The target, an actinomycete protein of the polyketide cyclase/dehydrase and lipid transport family: MRLRDTPTVEVTARLACDPERAWALVTDIELPTRADGELQRVEWLDGATGVAMGARFRGYNASPQMGDWHTESEVVEVEDGRRWVWRVGPADAPFALWGFEVDAEGDGTVVRQWAKACPGPSPLTDFISRFPDREAAILEHRTSVWRDGMAANLAVLEQLAD

The starting minibinder, 64 residues long: MEKLELGMLGFPFERESGTTVKVIVYYDGDNVSITVADDPDDTNFSPSEAEKIYEKLLEKLKEQ

Structure prediction before any mutation:
């Protein structure tokens, strides 16, 4: 696993609600703050009020390992009722892409969350630069943390959809 | 010294100058690298400060 290959991790869950309800849940950027993960608070920036192309938001994160930090994100793809994608970091040097996808399935809905590690400057790229022979292990650890956080988000969705 | 697993930790640290910075400590089992979170080229830590940062790292790892 190498950062230059922009590795992607994903989780899926089935919700017992219709796709319109699922879409409303995954487009609420406060959703991850209800899970036991890194995101503690989030706010829309520059007068934005919801998921729309070019809307920006700031996330306030914490973990026992890293203390407090914040990230800024921009919505870069919206297919209404189906998927949206946001970029973390500057447009010319993103360090992550994240997405939610919603698909009807039978009388319920499948939700997918995914995260793509990008080579833009971050503590991840700094870690790799200091121990370049450990790149694969560093990436496995970071993507494992992401996968666990996404699984927690989807567990909250399952409860809210019920 | 105990062998460290591969990882990183971030925490506030007060320099001898009185300035507080957030440090990130990267470690790979045998080696430790200390940086300032918003200025990775800032490596201005005295040997005494580096030792205190390492002791804090070990303390935090025991809490996990």

The site has two neighbouring patches. One is a loop and strand running from target P64 to W69. The other is a largely helical stretch from P121 to I138, where nonpolar P123, F127, F131 and I138 sit among charged D126, R130, D133 and R134. The binder meets both with a three-stranded sheet and nearby loops. Residues numbered above 64 are always the target's, as is P64, while Q64 and everything lower are the binder's.

All structures and outcomes here are computed from models of the interface, not measured. Each round is compared with the parent sequence, the best design up to that point.

Round 1 is M8I, in strand 1, where methionine bridges the patches by resting on target M66, P123 and F127. The predicted effect on binding is a large reduction, and the complex has no reliable model. Isoleucine is also hydrophobic, so its shorter, branched shape is the likely problem.

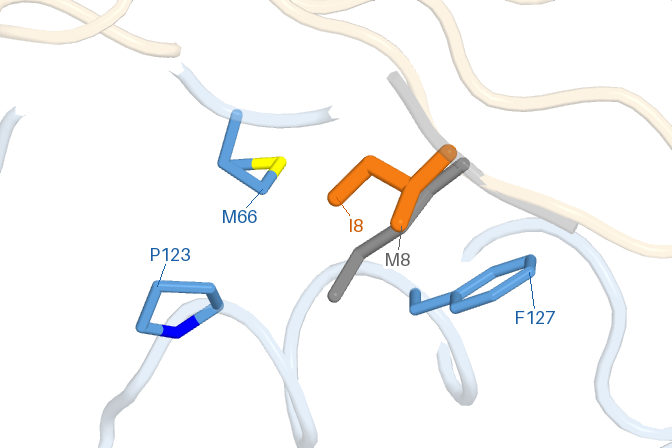
M8I beside target M66, P123 and F127, with the old side chain gray, the new one orange and the target's residues blue. These views use one predicted model apiece and draw its polar contacts as dashes; the text follows the consensus of the predictions, so the two can differ.

Round 2 is T35V, in strand 3, where threonine hydrogen-bonds to target R130. With this mutation, the target is expected to find the binder a tighter partner. Valine only grazes D126 and R130, and S33 also loses its hydrogen bond to R130, but D28 gains packing and a salt bridge with R134. Swapping a hydroxyl for a methyl may let the sheet settle into a better position. T35V joins the parent sequence.

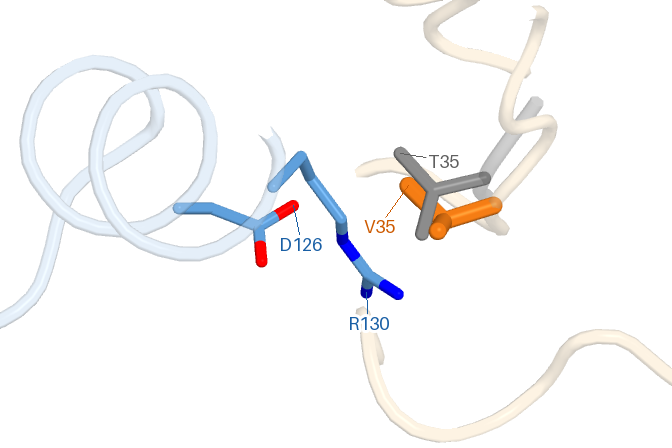
T35V with target D126 and R130.

Round 3 is G10E/Y27D. G10, in strand 1, makes a backbone-to-backbone hydrogen bond with target Q65, and Y27, in strand 2, just brushes F131. Adding the pair should make binding far weaker. No dependable pose emerges. Glutamate may crowd the backbone pairing, or aspartate, a poor strand former, may unsettle the sheet.

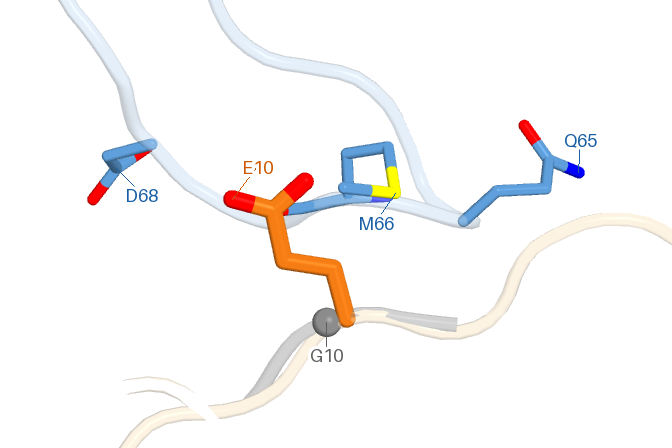
G10E, laid onto the parent's pose, with target Q65, M66 and D68.

Round 4 is L6V/Y27G. The loop residue L6 lies against target F127, R134 and I138, while Y27 has only its light contact with F131. The computed effect is a steep drop in binding, with the binder's placement uncertain. Valine has less reach and glycine could loosen strand 2, so either might be responsible.

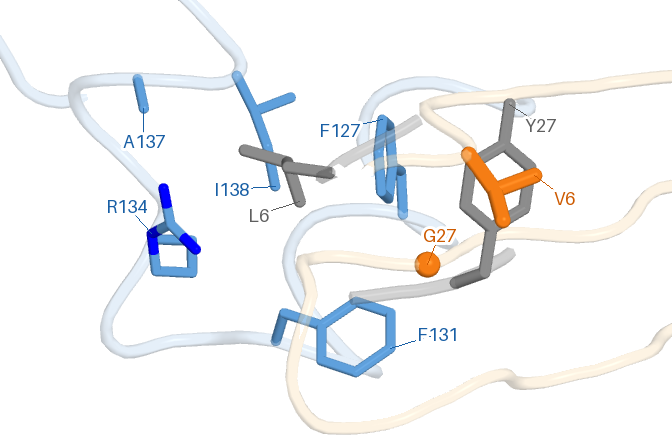
L6V/Y27G, laid onto the parent's pose, with target F127, F131, R134, A137 and I138.

Round 5 is P40F, at a loop position whose backbone hydrogen-bonds to target R130. The target is predicted to find this variant a looser partner. Phenylalanine keeps that bond and adds packing on S122, P123 and D126, but D28 trades its packing and salt bridge with R134 for a backbone hydrogen bond. In this background, the distant loss seems to outweigh the local gain. P40 stays.

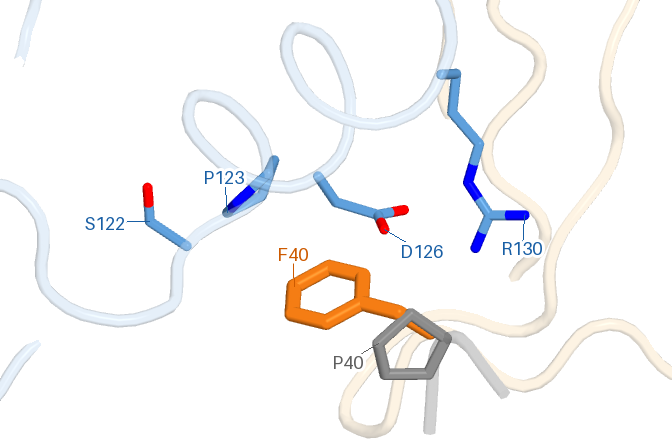
P40F with target S122, P123, D126 and R130.

Round 6 is I24L/Q64M. I24, in strand 2, sits on target M66 and P123, and the C-terminal Q64 lies at the fringe of P64 and Q65. Together these mutations should weaken binding sharply. The prediction settles on no trustworthy arrangement. The more central I24 is the natural suspect, since leucine branches differently, but neither change is tested alone.

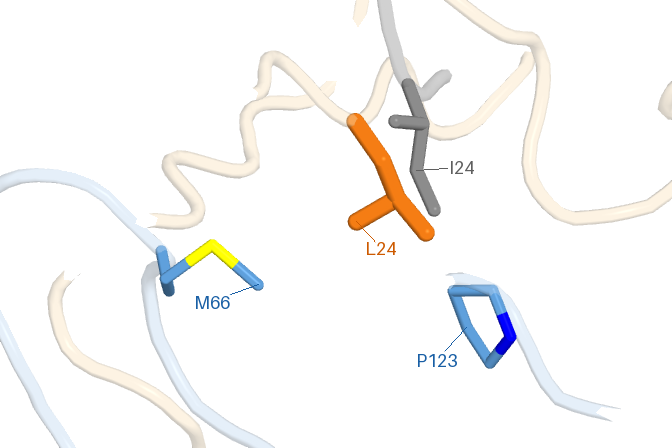
I24L with target M66 and P123.

Round 7 is L9S, in strand 1, where leucine leans on target Q65. Against the parent sequence, the modelled effect is a large reduction in binding, and no convincing complex forms. Serine is probably too short to cover Q65 or to support the strand beside G10.

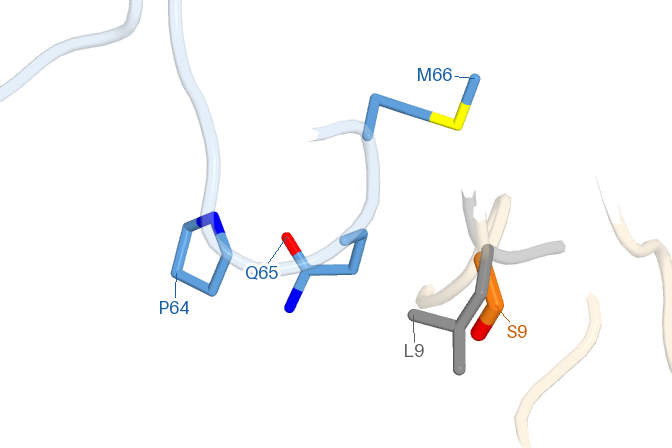
L9S, laid onto the parent's pose, with target P64, Q65 and M66.

Round 8 is K22N/Q64M. K22 reaches from strand 2 to hydrogen-bond with the backbone of target M66 and D68, while Q64 is peripheral. The target is expected to find this a much looser partner, and the pose is unresolved. Asparagine lacks lysine's length and charge, though Q64M may share the blame.

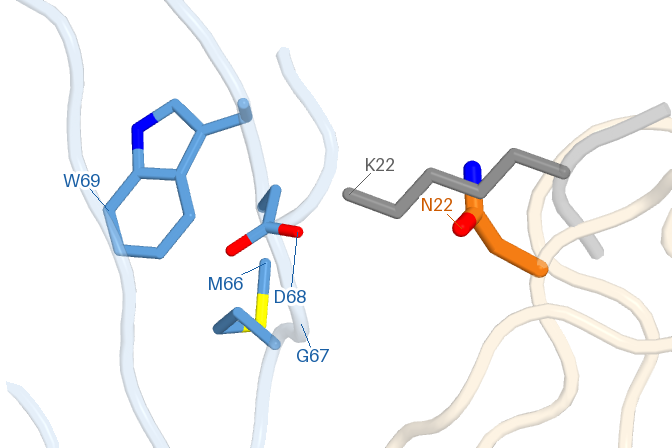
K22N with target M66, G67, D68 and W69.

Round 9 is L6A/Y26L. L6 covers target F127, R134 and I138. Y26, in strand 2, hydrogen-bonds to D126 and rests against D126, F127 and R130. Adding both should make binding much weaker. The binder cannot be placed reliably, plausibly because two side chains around F127 shrink at once.

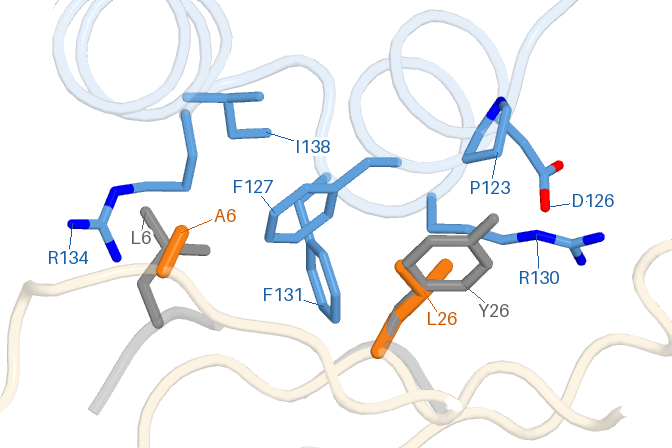
L6A/Y26L, laid onto the parent's pose, with target P123, D126, F127, R130, F131, R134 and I138.

Round 10 is G10E/K22A, changing the residues that hydrogen-bond to the backbone of target Q65, M66 and D68. The predicted effect is a severe loss of binding, without a credible pose. Alanine cannot make lysine's bonds, but G10E also features in the round 3 loss and could suffice alone.

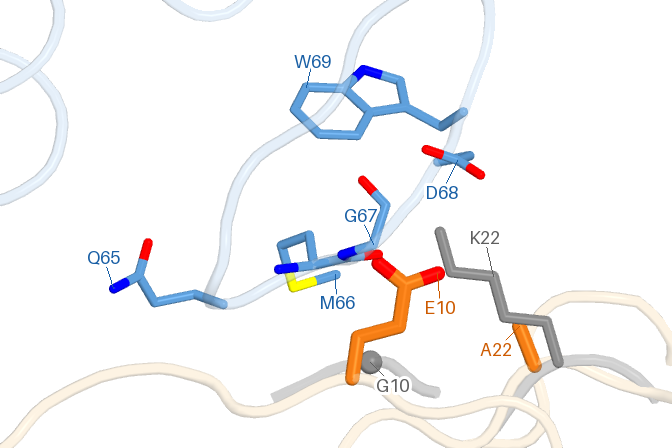
G10E/K22A, laid onto the parent's pose, with target Q65, M66, G67, D68 and W69.

Round 11 is Y26M, replacing the tyrosine that bonds to target D126 and lies across D126, F127 and R130. The target is predicted to find it an essentially unchanged partner. Methionine gives up the hydrogen bond but packs against the same residues, and L6 picks up A137. Coverage therefore seems to matter more here than the ring or hydroxyl. The parent sequence keeps Y26.

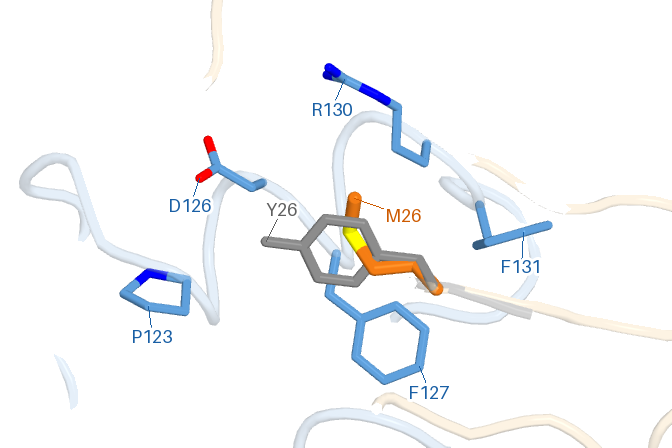
Y26M with target P123, D126, F127, R130 and F131.

Round 12 is D28V/V35W. D28, in strand 2, contacts target F131 and forms the salt bridge with R134, while V35 skims D126 and R130. These mutations should make binding far weaker. V28 packs on F127, F131 and R134, and W35 on D126 and R130, but the salt bridge is gone. L6 exchanges R134 for A137 and H141, and I24 comes off P123. The lost charge, displacement by the bulky tryptophan, or both could explain the result.

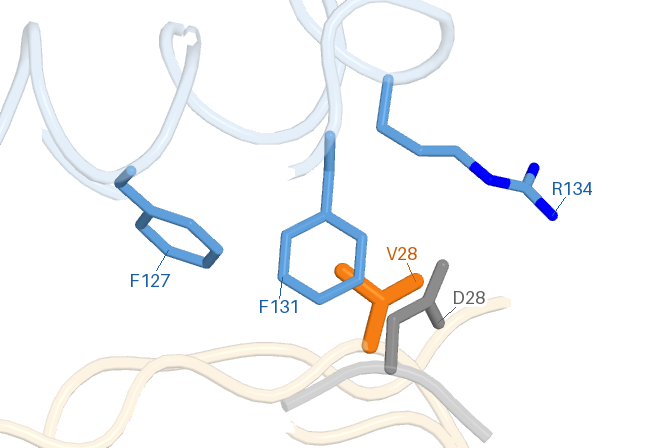
D28V with target F127, F131 and R134.

Round 13 is L9Q/N31R. L9 rests on target Q65, and N31, in strand 3, on F131. The computed effect on binding is an improvement. Q9 keeps the Q65 contact, suggesting that the trouble with serine is size more than polarity. R31 stays on F131 and adds a salt bridge to D133, while K60 in the binder's helix gains a hydrogen bond to the P64 backbone. The new charge pair may help despite R31 nearing R134 and D28 nearing D133, but the two mutations cannot be separated. Both enter the parent sequence.

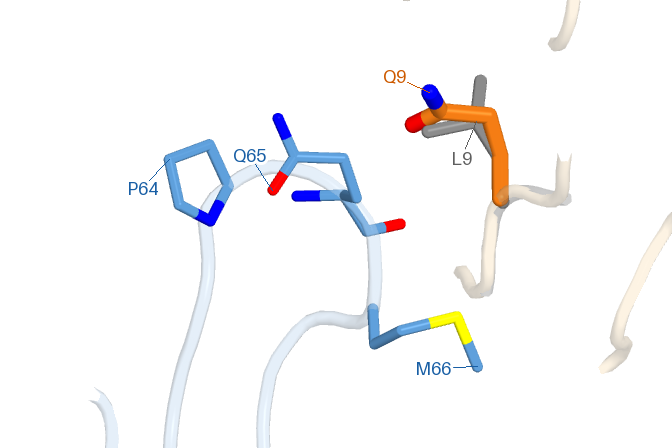
L9Q with target P64, Q65 and M66.

Round 14 is G10I/Q64H, altering the glycine paired with the backbone of target Q65 and the terminal residue that grazes P64 and Q65. The target is expected to find this a far looser partner. No well-defined complex results. A branched side chain may obstruct the close approach at position 10, although histidine's share is unknown.

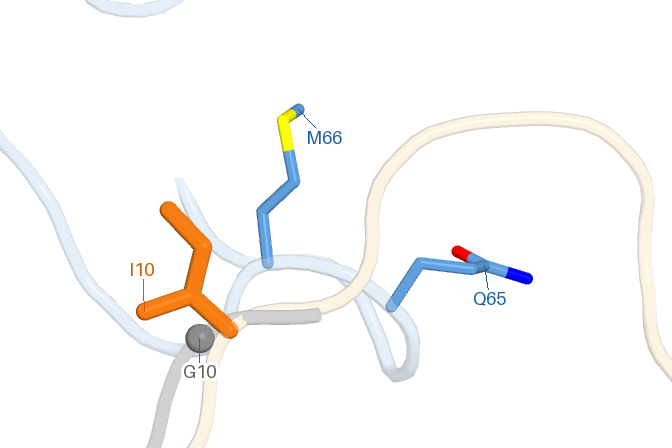
G10I with target Q65 and M66.

Round 15 is S33A/P40F. S33, in strand 3, lies against target R130, and P40 touches D126 and holds R130 through its backbone. Adding the pair should make binding tighter. A33 only brushes R130 and F131, while F40 spreads across P121, S122, P123 and D126 and retains the backbone bond. V35 and D42 now pack on R130, Y26 regains its hydrogen bond to D126, and the D28 salt bridge survives. Since P40F alone is unfavorable in round 5, its value appears to depend on context, whether from S33A or the inherited L9Q/N31R. Both mutations are carried forward.

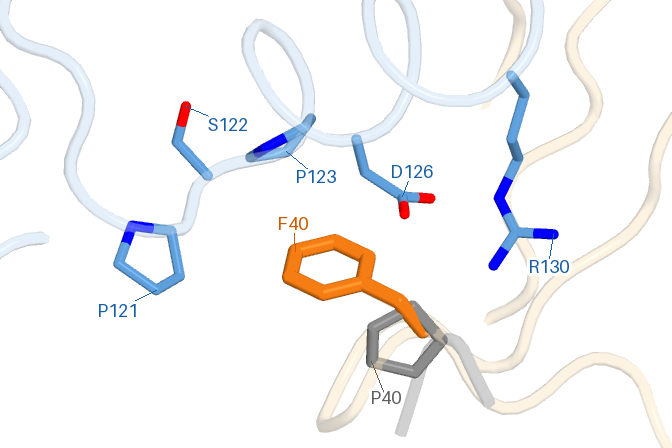
P40F with target P121, S122, P123, D126 and R130.

Round 16 is L6Y/F40L. L6 contacts target F127, R134, A137 and I138, and F40 covers P121 to P123 and D126. The predicted effect is a large reduction in binding. Y6 loses F127 and I138, L40 loses P121 and P123, and V35 and D42 let go of R130, breaking a D42 salt bridge. Tyrosine may be too bulky for its spot and leucine too small for its own.

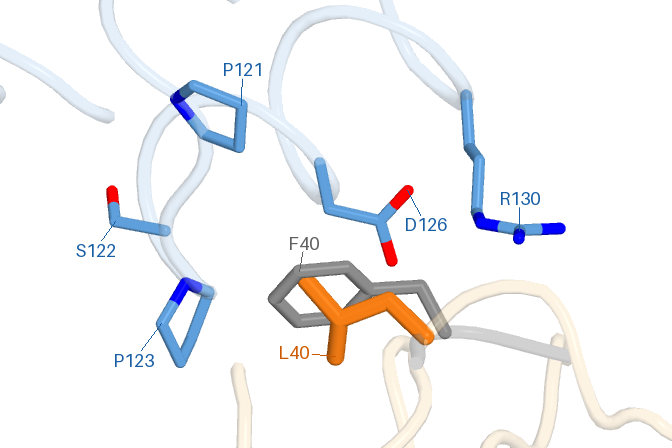
F40L with target P121, S122, P123, D126 and R130.

Round 17 is G10P, at the backbone hydrogen bond to target Q65. This mutation should make binding far weaker, and it leaves no reliable pose. Proline has no amide hydrogen and restricts the backbone, so it probably disrupts the pairing. Every variant lacking G10 fares badly, consistent with a need for glycine, although only proline is tested alone.

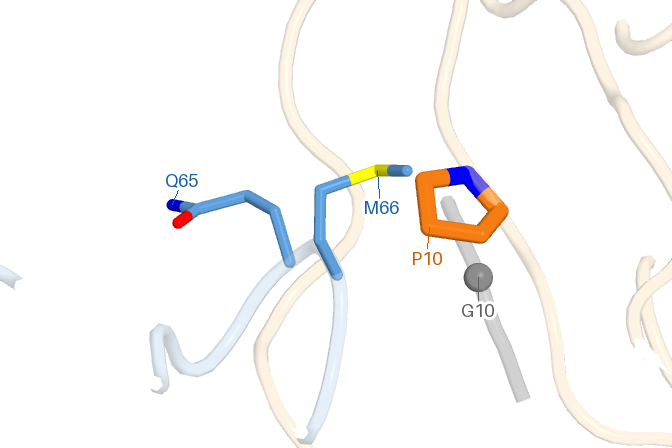
G10P, laid onto the parent's pose, with target Q65 and M66.

The best design overall comes from round 15 and carries L9Q/N31R/S33A/T35V/P40F. It has a confidently modelled interface and is predicted to bind far better than the starting design.

Its sequence: MEKLELGMQGFPFERESGTTVKVIVYYDGDRVAIVVADDFDDTNFSPSEAEKIYEKLLEKLKEQ

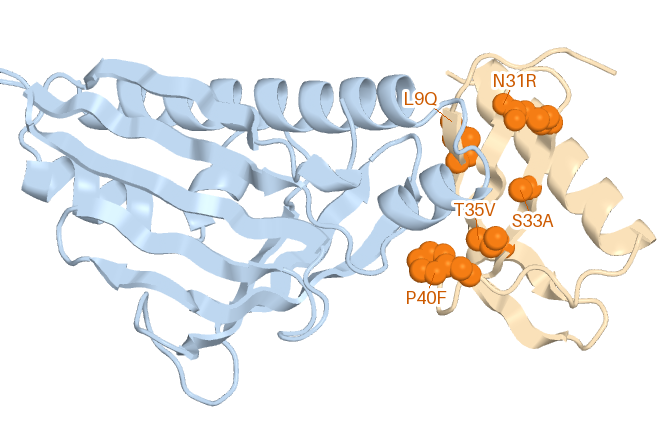
The whole final complex, with the target pale blue, the binder pale orange and the side chains that differ from the start as orange spheres.

For this target, the predictions favor a closely fitted hydrophobic centre with polar anchors around it. Over target M66, P123, F127 and I138, they favor methionine at binder position 8 and, on evidence from paired mutations, leucine at 6 and isoleucine at 24. Position 26 takes tyrosine or methionine. Along the Q65 to D68 edge, the preferred set is glycine at 10 for backbone pairing, a side chain as long as leucine or glutamine at 9, and probably lysine at 22.

On the charged helical patch, the models favor D28 opposite target R134, R31 opposite D133 and D42 opposite R130. Small nonpolar residues at 33 and 35 suit the area beside R130, and phenylalanine at 40 can cover P121 to P123 in that setting. They argue against replacing G10, shortening position 9, treating hydrophobic side chains as interchangeable in the centre, and adding packing at the expense of the R134 salt bridge.